Nanobody variants against a DUF2237 domain-containing protein

A helical threonine of the target, a DUF2237 domain-containing protein, lies where all three complementarity-determining regions (CDRs) of the starting nanobody meet its surface. Every structure and outcome here comes from computation, and none from experiment. Numbering is sequential along each chain and follows no antibody scheme.

Target: MNSHEKNVLNEKLETCSLQPLTGFNRNGDCRISAADRGRHGVCAQVTRAFLEFTRRRGNDLYTPDRLGGFPGLKPGDRWCLCEDRWQEAFDHGVAPPVIMAATHARVLDRIPLARIETHALATPTDG

Starting nanobody: EVQLLESGGGEVQPGGSLRLSCAASGFAVRVARTSWYRQAPGKQREWVSTIIIRGTTDYAESVKGRFTISRDNAKNTLYLQMSSLRAEDTAVYYCAKIRFWILGDVGIGISWGQGTLVTVKP

Co-folded model of the target and the binder:
């Protein structure tokens, strides 16, 4: 069945990352399904500062977890983040940049577009 | 080189008002994503308000209706108008510039000013 999932730009949701393979369902895109209580809709390019911060807050994204199917992340990796964890980092000035085209429109139910836009990852032509 | 110089802090009574200024150099505030953050003694830095390039503003719930972010493009200055001040607003206030990210470049981040102290007397 074709998906009609939309990103925060009201366009077709793009793939976040296939390596590392991300998404709540590990299919590479940041869909928010009914089973996804964390609402992992924010596609972000994680930074060292963010990874260290979120680990101190009980969200360890550094350590691989083979039993849970989690590869462990390095700075520069793209990952579908729980929207509340992105917001927490934003509130403390350490939110990672966001790939708008791969960030799910339902994130806007909780996080205003302008807030996300402060951290939008620019294309090469964005000055 | 990006520089941010905060001013306008001071002591004020509860219910009072202050206007903070952030003089910017090395970039134009008109085409920038800029924010105010604050840090109370013994607490972590927290977000206060944001103004993005197209002028849309956003506020933390704790300051909505009391604080107004604005900019003066001719003076290249960011402002935070604070009113109905409360003891819990006591903090060092920082302005911040969020740089445009370049795809694959993790060196892009937030440029911070030195801060200006606001003290709301009990």
């Amino acid at each position: 069945m074709n998906s009609h999932e939309k990103n925060v730009l009201n366009e077709k949701l793009e793939t976040c990352s296939l390596q590392p393979l991300t998404g709540f369902n590990r299919n590479g895109d940041c869909r928010i399904s009914a089973a996804d209580r964390g609402r992992h809709g924010v596609c972000a390019q994680v930074t060292r500062a963010f990874l260290e911060f979120t680990r101190r807050r009980g969200n360890d994204l550094y350590t691989p977890d083979r039993l849970g199917g989690f590869p462990g992340l390095k700075p520069g990796d793209r990952w579908c983040l729980c929207e509340d964890r992105w917001q927490e980092a934003f509130d403390h000035g350490v939110a990672p940049p966001v790939i708008m085209a791969a960030t799910h429109a339902r994130v806007l139910d909780r996080i205003p577009l302008a807030r996300i836009e402060t951290h939008a990852l620019a294309t090469p032509t964005d000055g | 080189e990006v520089q941010l110089l905060e001013s306008g802090g001071g002591e004020v009574q509860p219910g009072g008002s202050l206007r903070l200024s952030c003089a910017a150099s090395g970039f134009a505030v008109r085409v920038a994503r800029t924010s105010w953050y604050r840090q109370a003694p013994g607490k972590q830095r927290e977000w206060v308000s944001t103004i993005i390039i197209r002028g849309t503003t956003d506020y933390a719930e704790s300051v909505k209706g009391r604080f107004t972010i604005s900019r003066d493009n001719a003076k290249n200055t960011l402002y935070l108008q604070m009113s109905s001040l409360r003891a819990e607003d006591t903090a060092v206030y920082y302005c911040a510039k969020i740089r445009f990210w370049i795809l694959g470049d993790v060196g892009i981040g937030i440029s911070w000013g030195q801060g200006t102290l606001v003290t709301v007397k009990p």

Each step is compared with the working design, the best variant so far.

Step 1, R54I+W101F+I110H, is predicted to be very damaging. In the starting nanobody, Arg54 of CDR2 forms a salt bridge with target Glu117, while in CDR3 Trp101 lies against target Pro97 and Leu121, and Ile110 against target Gly93. Isoleucine cannot keep the salt bridge, but the variant has no reliable placement and the three effects cannot be separated.

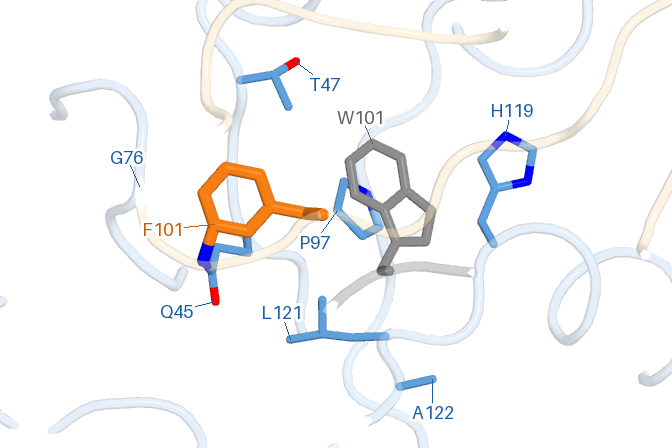
W101F near target Pro97, His119 and Leu121, with the old side chain gray, the new one orange and target residues blue. In every panel, a dashed line is a polar contact in that particular model; the description keeps to bonds found in a majority of the models.

Step 2, W101L, makes binding more likely, by the model, and gives the new working design. Leucine gives up target Pro97 and only grazes Leu121, but binder Ile102 now reaches Leu121, and binder Phe100 rests on Pro97, His119 and Leu121. Target His92 trades a hydrogen bond with binder Gln44 for one with the binder's Arg45 backbone. The smaller side chain may let its CDR3 neighbors settle onto this largely nonpolar patch.

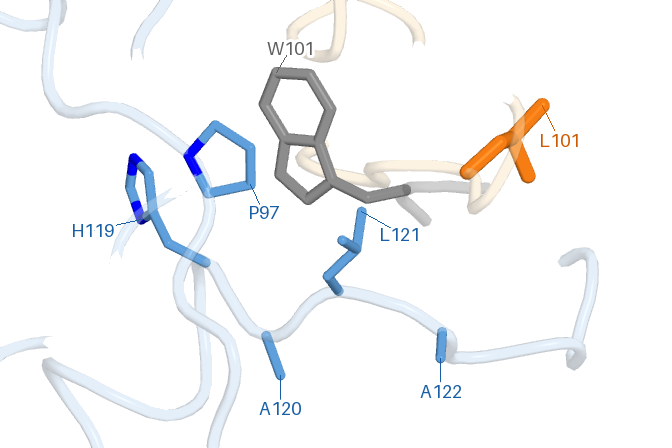
W101L beside target Pro97, His119 and Leu121.

In step 3, I52L+R99P+F100W leaves the nanobody much less likely to bind, by the model. Beforehand, Ile52 of CDR2 touches target Ala114, Arg99 of CDR3 has no stable partner, and Phe100 covers the nonpolar patch. No dependable complex emerges, so altered branching, a stiffer backbone and a larger ring all remain possible causes.

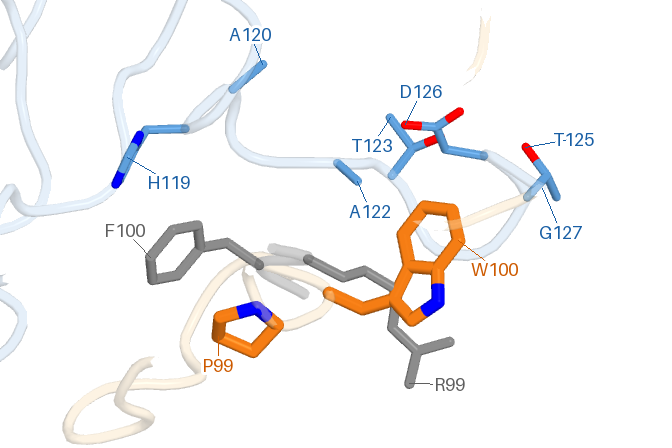
F100W and R99P with target His119, Ala120 and Ala122.

Step 4 introduces A28K+R33K+I98N, and the predicted damage is severe. In the working design's CDR1, Ala28 makes no lasting contact, whereas Arg33 leans on target Thr118 and hydrogen-bonds to the backbone of Glu117 and Ala120. Binder Ile98, in CDR3, sits against target Thr118 and His119. Polar asparagine may replace that packing poorly, although the variant's position is uncertain and no substitution is isolated.

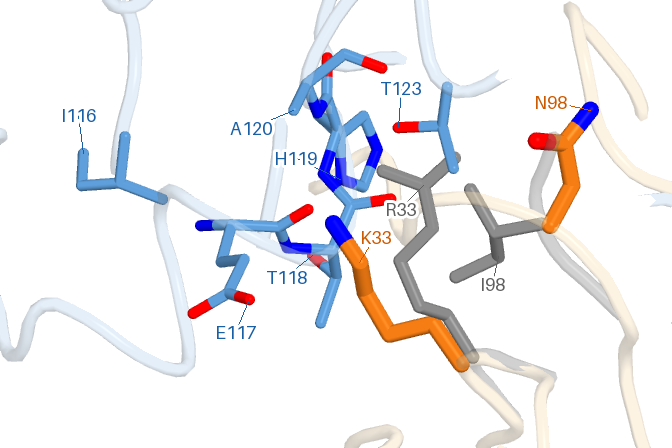
R33K and I98N, overlaid on the earlier design's pose, near target Glu117, Thr118 and His119.

D58F, in step 5, is predicted to be strongly damaging. Asp58 of CDR2 pairs with target Arg115, and with phenylalanine the model finds no convincing arrangement of the chains. An aromatic ring can stack on arginine, but here it apparently cannot stand in for the negative charge.

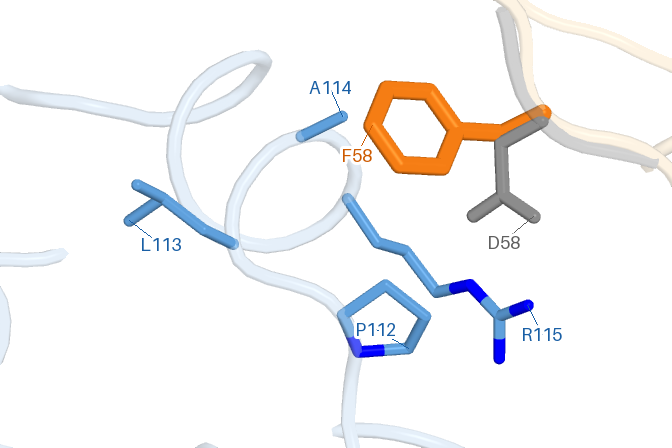
D58F, overlaid on the earlier design's pose, beside target Ala114 and Arg115.

With D58M in step 6, binding is again far less likely, by the model. Methionine is flexible but uncharged, so it cannot form the salt bridge to target Arg115, and the complex is poorly defined. Two differently shaped replacements faring alike suggests that the charge is what matters.

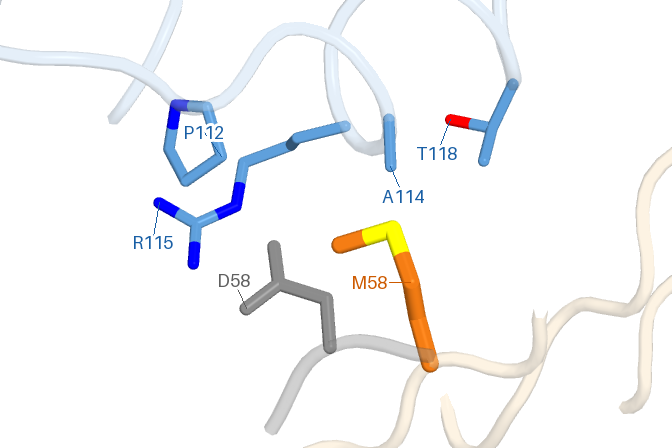
D58M near target Ala114, Arg115 and Thr118.

Step 7, R33P, is predicted to be highly advantageous and is carried forward. Proline stays against target Thr118 but loses arginine's hydrogen bonds to the target backbone, and binder Thr50 also leaves Thr118. These contacts do not explain the gain. Proline may hold CDR1 in a favorable shape while sparing the cost of ordering a long, charged side chain.

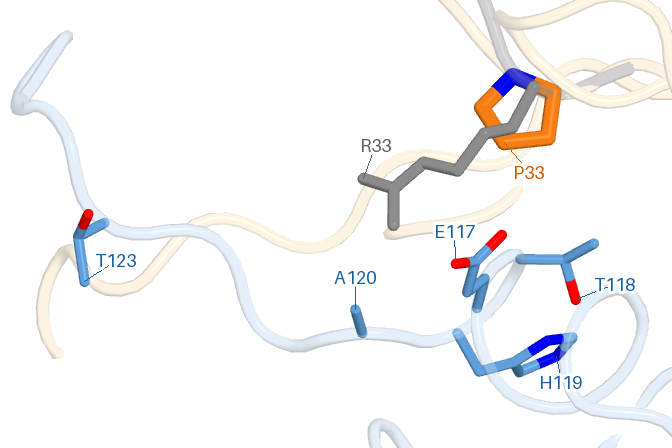
R33P with target Glu117, Thr118 and Ala120.

For step 8, F100Q, the prediction is heavy damage. Binder Phe100 covers target Pro97, His119 and Leu121 and shares a backbone hydrogen bond with Ala122, whereas glutamine touches only Ala122. Binder Ile98 and Ile102 also lose contacts, and new ones from Asp105 and Ile110 do not compensate. The likely problem is that no other large side chain takes over the patch.

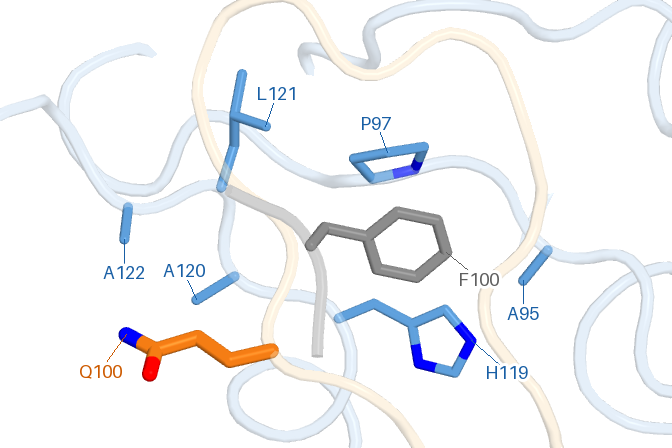
F100Q among target Pro97, His119, Leu121 and Ala122.

R54K, the substitution in step 9, makes the nanobody much less likely to bind, by the model. The salt bridge from binder Arg54 to target Glu117 disappears, and lysine finds no consistent partner. Since the charge is unchanged, arginine's longer reach and forked hydrogen-bonding group probably matter.

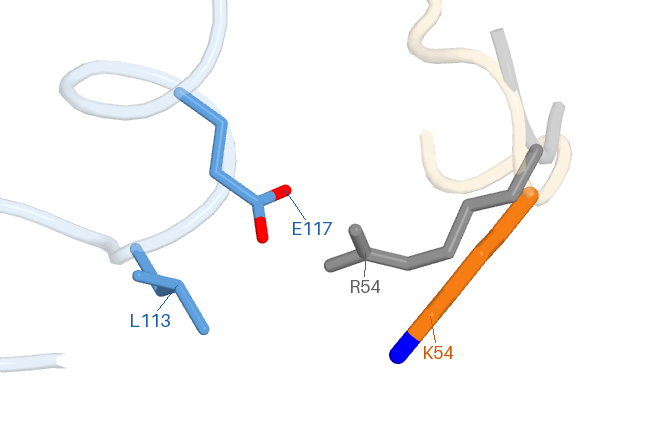
R54K near target Leu113 and Glu117.

Step 10 combines P33L+D58Y+V106Q and is predicted to be very damaging. The replaced residues meet target Thr118 (Pro33), Arg115 (Asp58), and Thr47 and Pro97 (Val106, in CDR3). The variant cannot be placed reliably. Losing the aspartate fits steps 5 and 6, though the other substitutions may contribute.

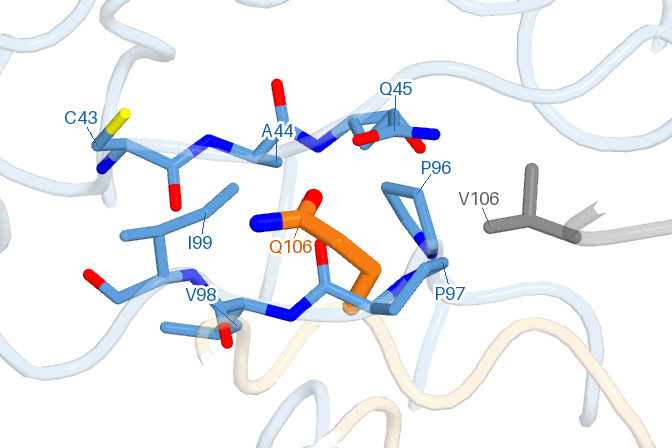
V106Q, overlaid on the earlier design's pose, near target Gln45 and Pro97.

By the model, I52H+F100T+I102H in step 11 is far less likely to bind. It puts more polar side chains in place of Ile52, on target Ala114, of Phe100, on the patch, and of Ile102, along target Leu121 to Thr123. Lost hydrophobic packing is a plausible cause, but there is no trustworthy structure to confirm it.

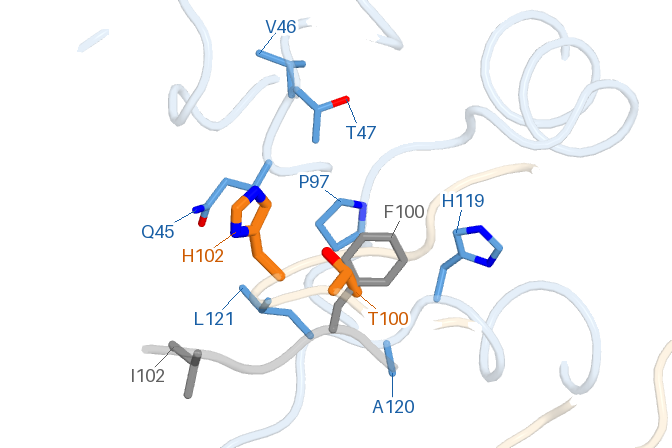
I102H and F100T, overlaid on the earlier design's pose, near target Pro97, His119 and Leu121.

Step 12 makes R99P alone, with severe predicted damage. Binder Arg99 has no persistent target contact and the variant's placement is unresolved, so contacts offer no explanation. With this CDR3 sequence, proline may restrict the backbone in a way that misplaces neighboring Phe100.

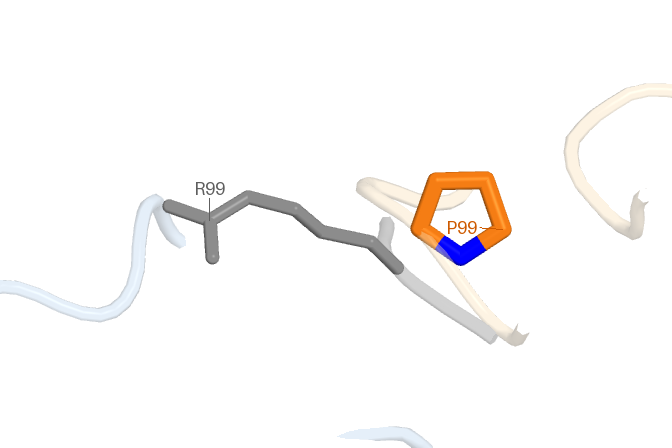
R99P, with no target residue close enough to be drawn.

L101T, in step 13, is predicted to be tolerated, with no clear change, and the working design keeps leucine. Either side chain only brushes target Leu121 and Ala122, although with threonine binder Ile102 loses its contact with Leu121. Position 101 seems to contribute little directly while Phe100 occupies the patch.

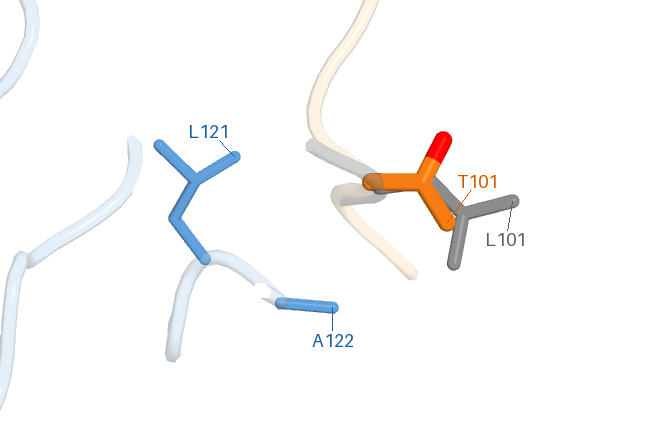
L101T beside target Leu121 and Ala122.

Step 14, F100G+L101F+V106I, makes binding much less likely, by the model. Binder Gly100 has no regular contact, and Phe101 inherits both the patch and the backbone hydrogen bond to target Ala122. Binder Ile102 loses its own bond to Ala122 and its contact with Leu121, while residue 106 moves from target Thr47 and Pro97 to Pro75. A ring on the patch is evidently not sufficient. Glycine may loosen the loop, but its effect is not isolated.

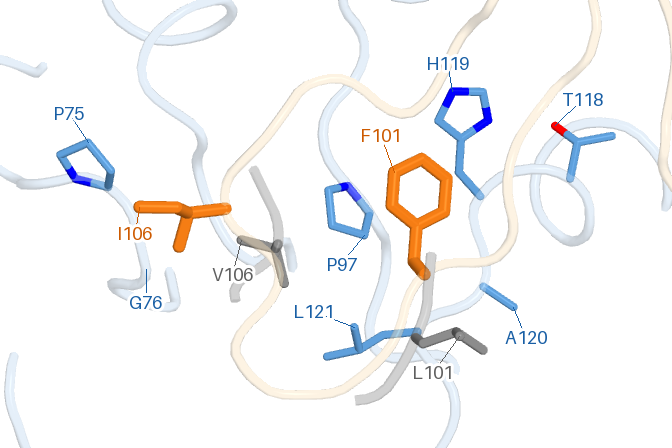
L101F and V106I with target Pro75, Pro97, His119 and Leu121.

Step 15, R99P+F100Q+L101W, is predicted to be advantageous and becomes the working design. Binder Pro99 just reaches target Thr118, and Gln100 leaves the patch to skim Ala122. Where leucine made only glancing contact, Trp101 spreads over target Pro97, His119, Ala120 and Leu121, and hydrogen-bonds to the backbone of Thr118 and, through its own backbone, to that of Ala122. Binder Ile102 loses the same contacts as in step 14, Ile110 meets target Gly93, and Gln44 replaces Arg45 in bonding to target His92.

R99P and F100Q are each very damaging alone in the predictions, so their effect depends on context. Plausibly, tryptophan fills the vacated patch and adds a hydrogen-bond donor that phenylalanine lacks, while proline suits the shifted loop.

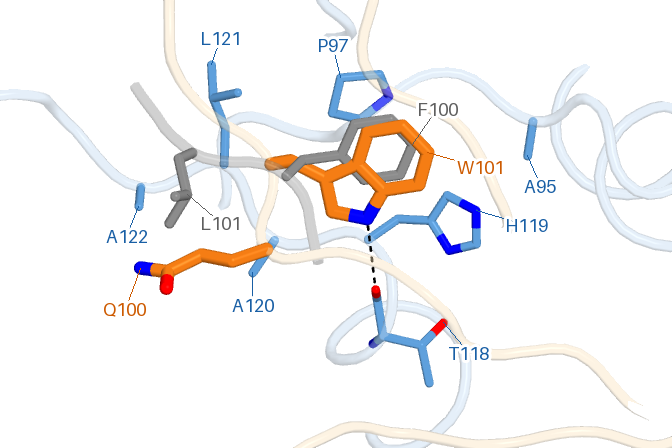
L101W and F100Q among target Pro97, Thr118, His119 and Leu121.

The step 15 variant ranks best overall and is far more likely to bind than the start, by the model. It differs from the start by R33P+R99P+F100Q, since position 101 returns to tryptophan.

Final nanobody: EVQLLESGGGEVQPGGSLRLSCAASGFAVRVAPTSWYRQAPGKQREWVSTIIIRGTTDYAESVKGRFTISRDNAKNTLYLQMSSLRAEDTAVYYCAKIPQWILGDVGIGISWGQGTLVTVKP

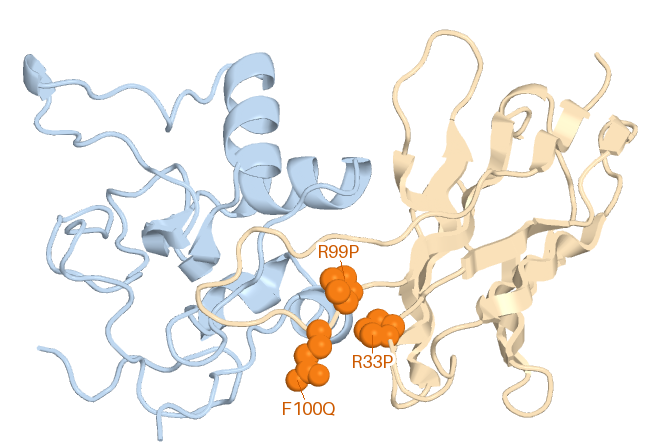
The final complex, with the target pale blue, the binder pale orange and side chains that differ from the start as orange spheres.

The predictions favor a large CDR3 aromatic on target Pro97, His119 and Leu121, ideally Trp101 preceded by Pro99 and Gln100, or otherwise Phe100, with a backbone hydrogen bond to target Ala122. Along the target helix, they favor binder Asp58 opposite Arg115, Arg54 opposite Glu117, and compact Pro33 on Thr118. Binder Ile52 and Ile98 add nonpolar packing, and framework Tyr37, Gln44 and Trp47 engage target Phe90 to Gly93, though none of these is varied alone. The predictions disfavor hydrophobic replacements for binder Asp58, even a conservative lysine at 54, and either R99P or F100Q without accompanying changes to the loop.